User: The target is MJ0498, an uncharacterized protein from Methanocaldococcus jannaschii. What is its site like?

Target sequence: MMKKTKVIVLAENALTTPGKLVRYINTLNQPVIVKETCFGAYIEGEEELVDKLAQEIRNYERNRIFCKDRGYAIWDKRRCRAFRGGGPREGFHQLEAEQAVLDKIGLALDKIDKEGIKPMEEVLAKENELIKRETKIPVEEFKNIIEKVLGSKNEA

Starting minibinder: GKEREELIRLLKKALIAIYNDDKYGAAETVAEIGTKLKDPEFAVDLFLTLYKYREEIKEAEKKQ

Co-folded model of the target and the binder:
């Protein structure tokens, strides 16, 4: 029997709250353990069930609920910041920063759902801004990685 | 080093998700990249770029 835990993270601009999310998950009456967190919830249960349930939970509030695998059980002291001194530490700060990014990603998903894919000219304008930002990944190297993986030289 | 390799791994993971039409998987992975870079605007730009490439991949597959 394989157990899996997923972290459910709400975007900060979500209308639902961790408490409402947990109540919703409980209405689904699935054999999983649910724990409310500051940013959403943990769910734990059979791997296939948890994977399927996470997909359903994402639909509770479109483009505002995100999931990631957690390699440890809900009550595993090695990864629970609460047992290390009364609260989250690095994990909490990472989730807080991630929420700020997820707010913007959720809005981008909304625009895609409503407007479809933007014209190529708009995408290229954003790409030029990336070049000017001098990111930690060199822009030319980033473009080369994208082209290799996407198979722009598809020979089949 | 290690941070560069991890970012490349995450980028490849996001590209695989895009190739498989897994938009939430791609979004979640790109958000992880943006968090590590502490650059939310880059994450959004990256996601839109990857999502556009998804449409190009689909068009190329239709022609063959």
């Amino acid at each position: 029997m394989m157990k899996k835990t997923k972290v459910i993270v709400l975007a900060e601009n979500a209308l639902t709250t961790p408490g409402k999310l947990v109540r919703y998950i409980n209405t689904l009456n699935q054999p999983v353990i649910v724990k409310e967190t500051c940013f959403g919830a943990y769910i734990e249960g059979e791997e296939e069930l948890v994977d399927k349930l996470a997909q359903e939970i994402r639909n509770y509030e479109r483009n505002r609920i995100f999931c990631k695998d957690r390699g440890y059980a809900i009550w595993d002291k090695r990864r629970c910041r609460a047992f290390r001194g009364g609260g989250p530490r690095e994990g909490f700060h990472q989730l807080e920063a991630e929420q700020a990014v997820l707010d913007k990603i959720g809005l981008a998903l909304d625009k895609i759902d409503k407007e479809g894919i933007k014209p190529m000219e708009e995408v290229l304008a954003k790409e030029n801004e990336l070049i000017k930002r001098e990111t930690k990944i060199p822009v030319e190297e980033f473009k080369n990685i994208i082209e290799k993986v996407l198979g722009s030289k598809n020979e089949a | 080093g290690k941070e560069r390799e991890e970012l490349i791994r995450l980028l490849k993971k996001a590209l695989i998700a895009i190739y498989n039409d897994d938009k939430y998987g791609a979004a979640e992975t790109v958000a992880e990249i943006g968090t590590k870079l502490k650059d939310p605007e880059f994450a959004v730009d990256l996601f839109l770029t990857l999502y556009k490439y998804r449409e190009e991949i689909k068009e190329a597959e239709k022609k063959q």

Advisor: The site is mostly helical, with nonpolar target residues such as I105, L109 and I112 bordered by charged R58, K104 and D113. All structures and outcomes here are computed, and none comes from measurement.

User: What does E41D+Y53L do to the binder?

Advisor: In helix 3, E41 forms a salt bridge with target K104, while Y53 rests on target I146 and L150. The candidate scores about level with the start, which remains the running best. D41 keeps the bridge and L53 only grazes the target, suggesting that neither larger side chain is essential.

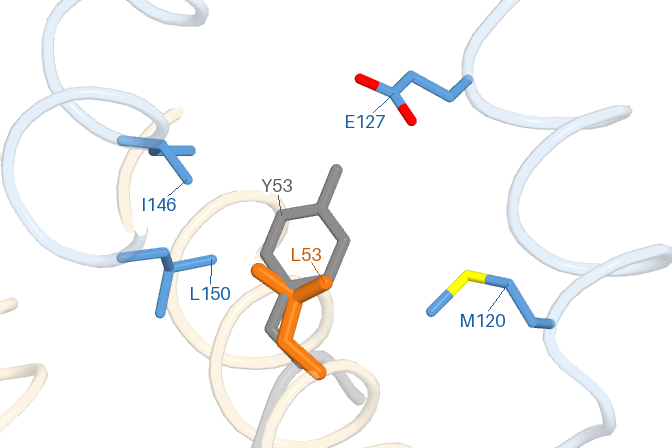
Binder Y53L, old side chain gray and new orange, with target M120, I146 and L150 in blue. Only one of the repeated predictions is pictured each time, with dashes for its possible hydrogen bonds; the discussion ignores those that don't recur across predictions.

User: And T35I+K52M?

Advisor: T35 in helix 2 touches target E98, and K52 in helix 3 lies against target I117 and M120. The pair underperforms in silico. The binder cannot be placed reliably, so contacts cannot show which substitution is responsible.

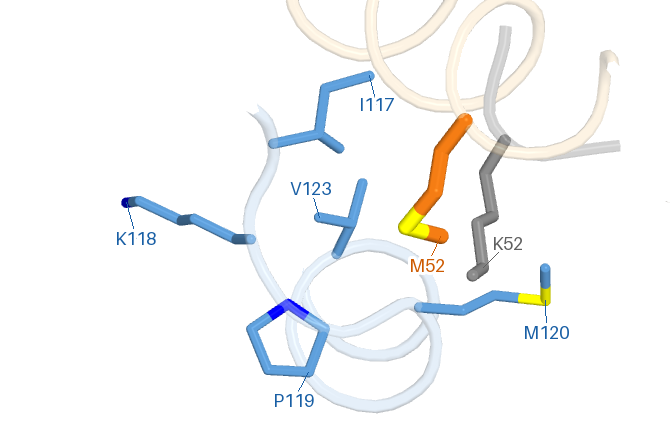
Binder K52M with target I117 and M120.

User: What about V30F?

Advisor: V30 in helix 2 just brushes target I105. Phenylalanine is a predicted loss, with no dependable pose. There may be too little room for a ring.

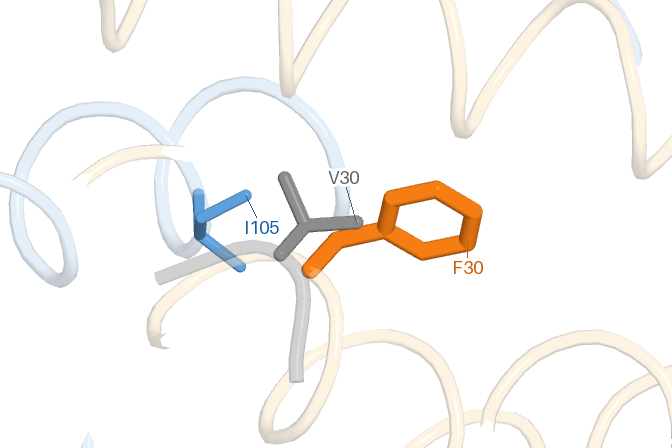
Binder V30F with target I105.

User: How does E28D+E56F fare?

Advisor: E28 in helix 2 pairs with target R58, touches target F66 and C67, and hydrogen-bonds to the latter's backbone. E56 in helix 3 skims target M120. This candidate is superior by the score and becomes the running best. D28 keeps the salt bridge and hydrogen bond in a shifted pose, while F56 finds no steady partner. The shorter acid may fit better, though this pair cannot separate the effects.

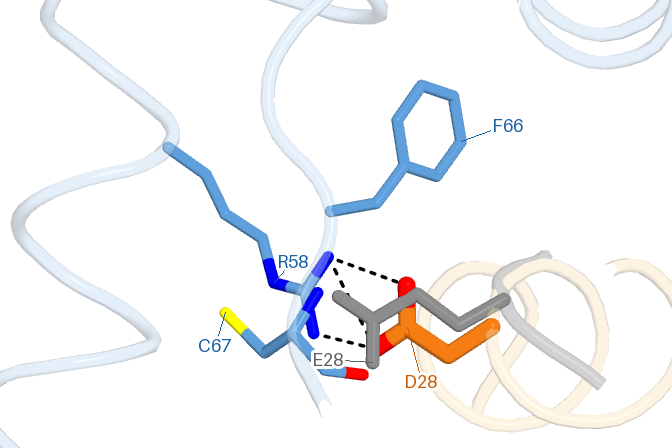
Binder E28D with target R58, F66 and C67.

User: From there, what about D28E+V44I?

Advisor: D28 holds target R58 and C67, and V44 in helix 3 leans on target K104. The result is a large predicted loss. No reliable pose emerges. Each substitution adds a carbon, so either might crowd the interface.

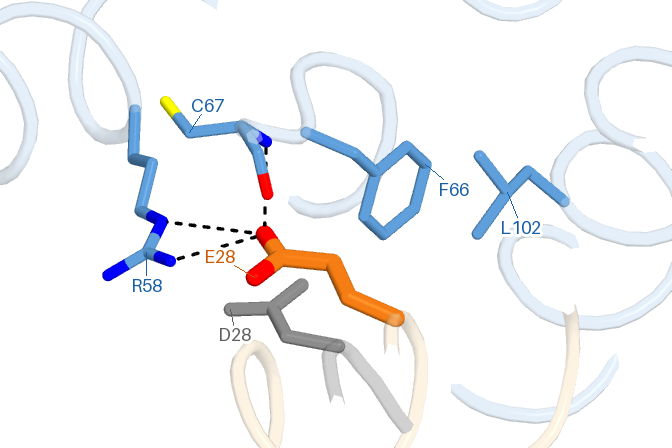
Binder D28E with target R58, F66 and C67.

User: What happens with T35S?

Advisor: T35 sits against target E98. Serine is expected to reduce affinity sharply, and the binder's placement becomes uncertain. It keeps the hydroxyl but lacks the methyl, which may supply needed packing. The earlier candidate with isoleucine also scores lower, so bulk alone may not suffice.

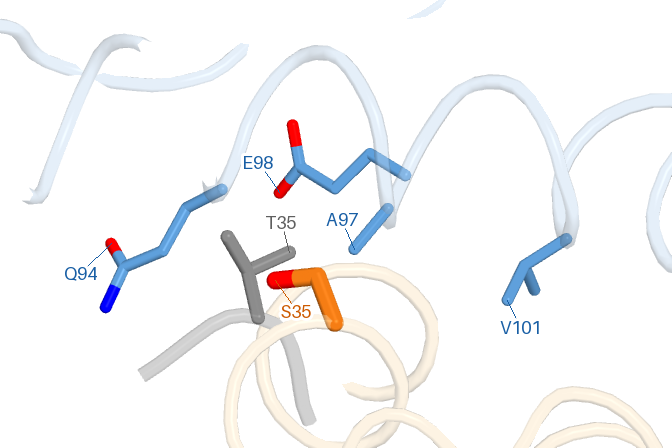
Binder T35S with target Q94, A97 and E98.

User: And K52E?

Advisor: In the running best, K52 touches target E127. Reversing the charge is about neutral in silico and is not kept. The pose shifts and E52 forms a salt bridge with target K126, perhaps offset as binder L15 leaves target I146 and V149.

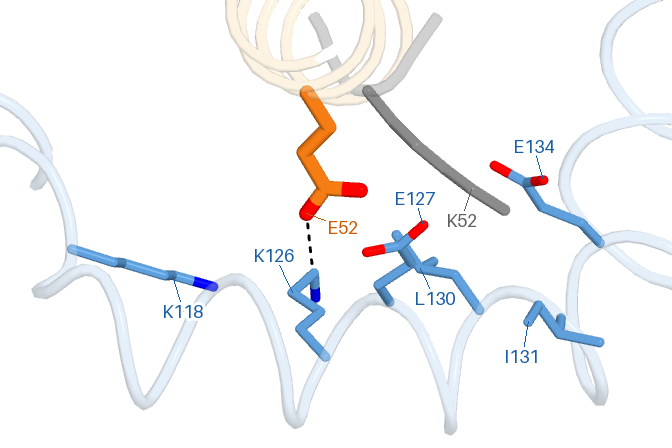
Binder K52E with target K126 and E127.

User: What does L15A do?

Advisor: L15 in helix 1 nestles against target I146 and V149. Alanine is probably inferior by the score and is set aside. In a shifted pose it reaches I146 but not V149, so reduced nonpolar packing may be the cost.

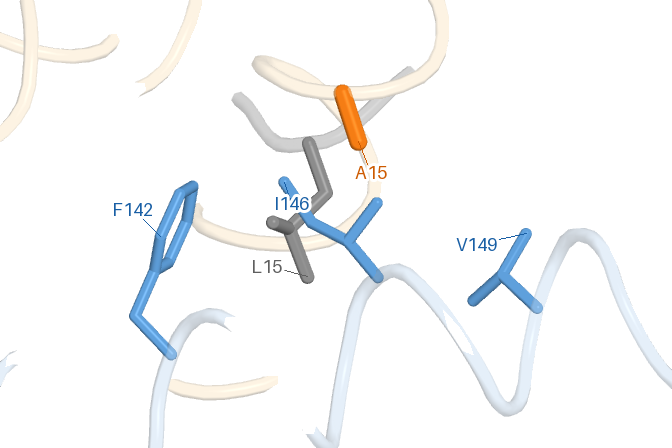
Binder L15A with target I146 and V149.

User: How about F47W?

Advisor: F47 in helix 3 lies among target I105, A108, L109 and I112. Tryptophan underperforms badly in silico, leaving no trustworthy pose. This nonpolar patch plausibly accommodates a phenyl ring but not the larger indole.

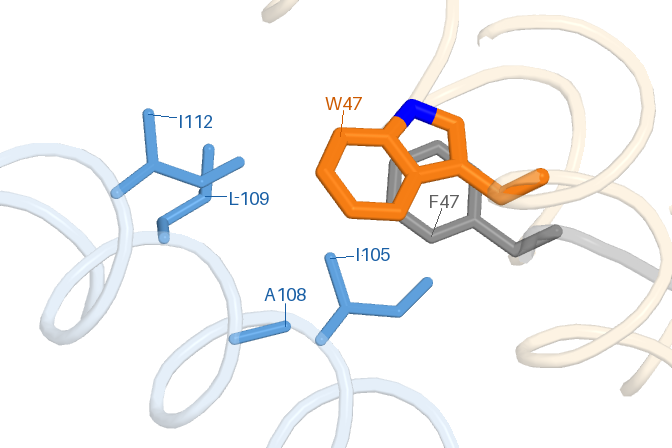
Binder F47W with target I105, A108, L109 and I112.

User: And E61I?

Advisor: E61, near the end of helix 3, has no steady target contact. Isoleucine brings a large predicted gain, giving a new running best. I61 and binder L15 now both meet target L150, and binder L48 reaches target A108. Replacing a charge with a branched hydrocarbon probably helps cover nonpolar surface.

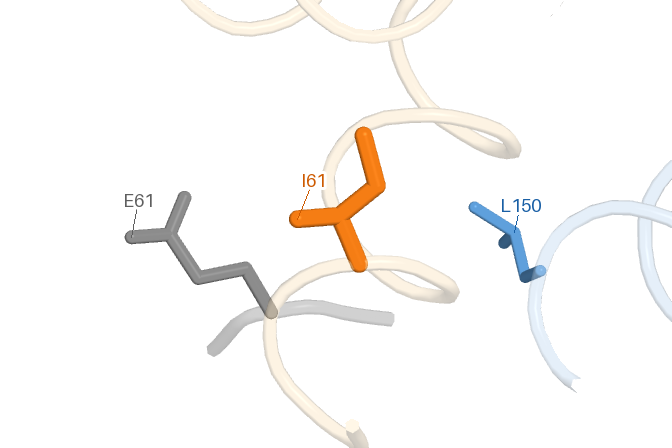
Binder E61I with target L150, the old binder laid onto the new pose.

User: What about D28E+F56D?

Advisor: D28 engages target R58 and C67, while F56 now rests on target M120, K143 and I146. The pair is expected to reduce affinity. The pose moves, E28 adds target F66, and D56 keeps target M120 while bridging to target R133. Either the longer acid or the missing ring could be responsible.

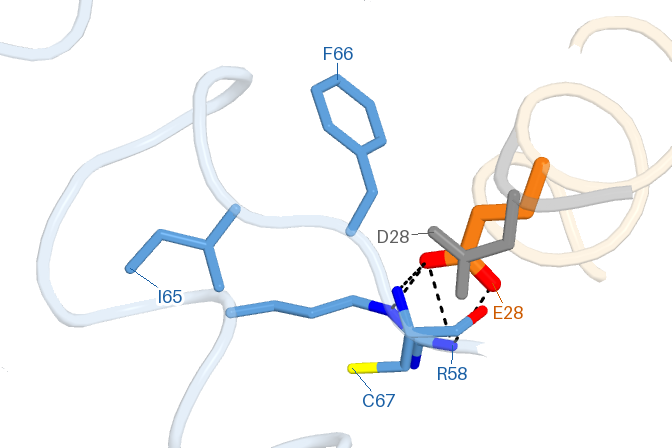
Binder D28E with target R58, I65, F66 and C67.

User: And D28E alone?

Advisor: D28 has its salt bridge to target R58 and hydrogen bond to the target C67 backbone. Glutamate is inferior by the score. It keeps both bonds and adds target F66, but binder K13 loses target D69 and binder F47 loses target A108. This isolates a preference for aspartate, perhaps because its shorter reach seats the rest of the binder better.

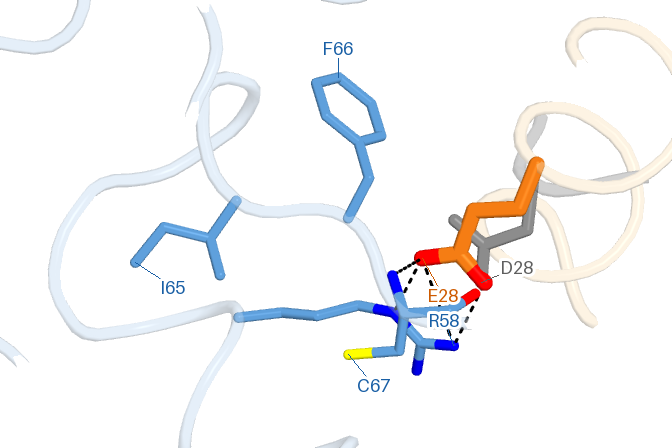
Binder D28E beside target R58, F66 and C67.

User: What does K12G do?

Advisor: K12 in helix 1 touches target V149 and hydrogen-bonds to the target S152 backbone. Glycine slightly outperforms it in silico, and this candidate becomes the running best. G12 has no steady partner, and binder L15 and F56 lose packing, so the contacts do not explain the gain.

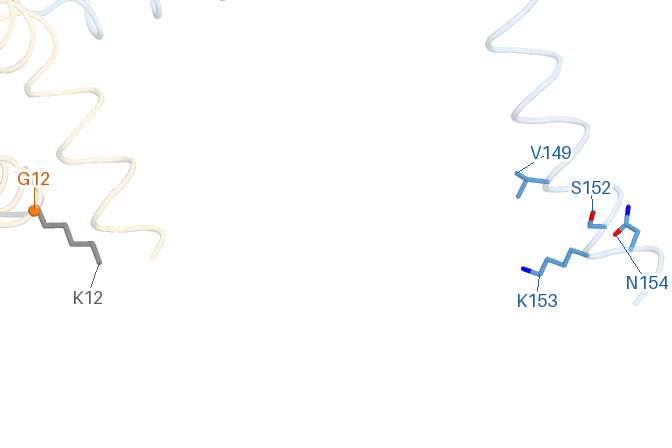
Binder K12G with target V149 and S152.

User: How does L48M+Y53N fare?

Advisor: In helix 3, L48 contacts target A108 and I112, and Y53 contacts target M120. Predicted affinity is about unchanged, so the running best stands. In a shifted pose, M48 covers the same residues and N53 hydrogen-bonds to target E127. Methionine seems a reasonable nonpolar stand-in, and the new bond may offset the lost ring.

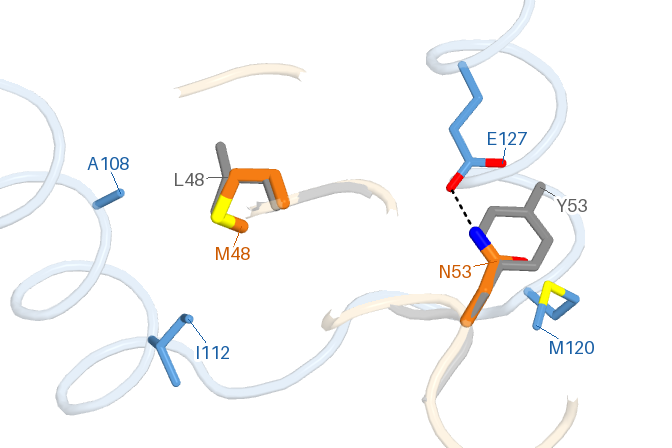
Binder L48M+Y53N with target A108, I112, M120 and E127, the old binder laid onto the new pose.

User: And F56H?

Advisor: F56 has no lasting target contact in the running best. Histidine roughly ties by the score and is not adopted. It touches target M120 and E121, apparently to little benefit.

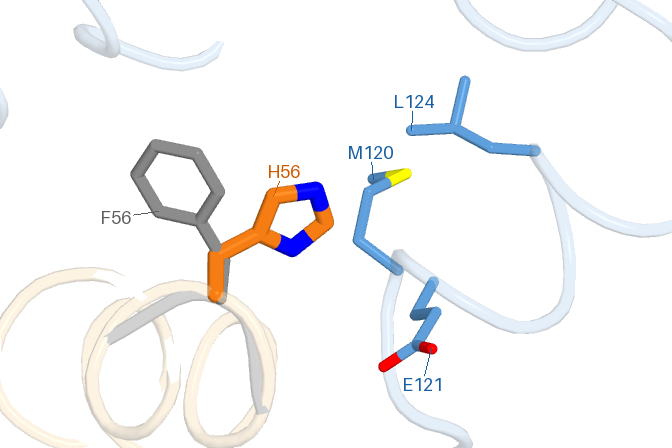
Binder F56H with target M120 and E121.

User: Which design is best overall?

Advisor: The one carrying K12G+E28D+E56F+E61I, a large predicted gain over the start with a confidently modelled interface.

Final sequence: GKEREELIRLLGKALIAIYNDDKYGAADTVAEIGTKLKDPEFAVDLFLTLYKYREFIKEAIKKQ

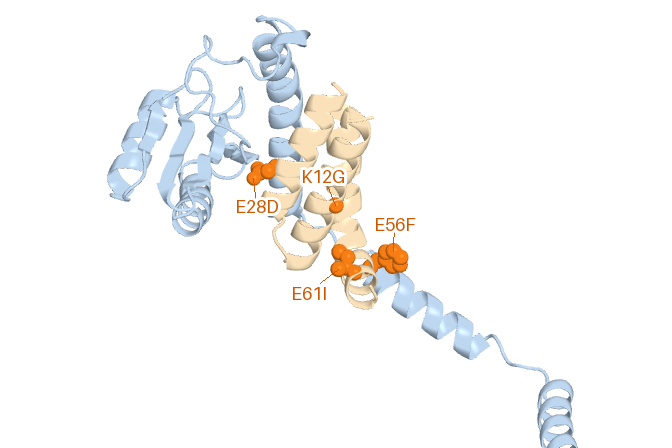
The final complex, target pale blue and binder pale orange, with side chains that differ from the start as orange spheres.

User: What does this target want from a binder?

Advisor: The predictions favor a nonpolar face on helix 3, with binder F47, L48 and Y51 covering target I105, A108, L109, I112 and I117. On helix 2, they favor a short acid at 28 for target R58 and the C67 backbone, and threonine at 35 against target Q94, A97 and E98. Binder K13, K23 and E41 complement the charges of target D69, D113 and K104, respectively.

Isoleucine is strongly favored over glutamate at binder position 61, although its contact with target L150 is not a steady feature of the final model. Binder positions 41, 48 and 53 appear tolerant, judging from paired substitutions, and 56 accepts either phenylalanine or histidine. The predictions argue against bulkier rings at binder positions 30 and 47, a longer acid at 28, serine at 35 and probably alanine at 15.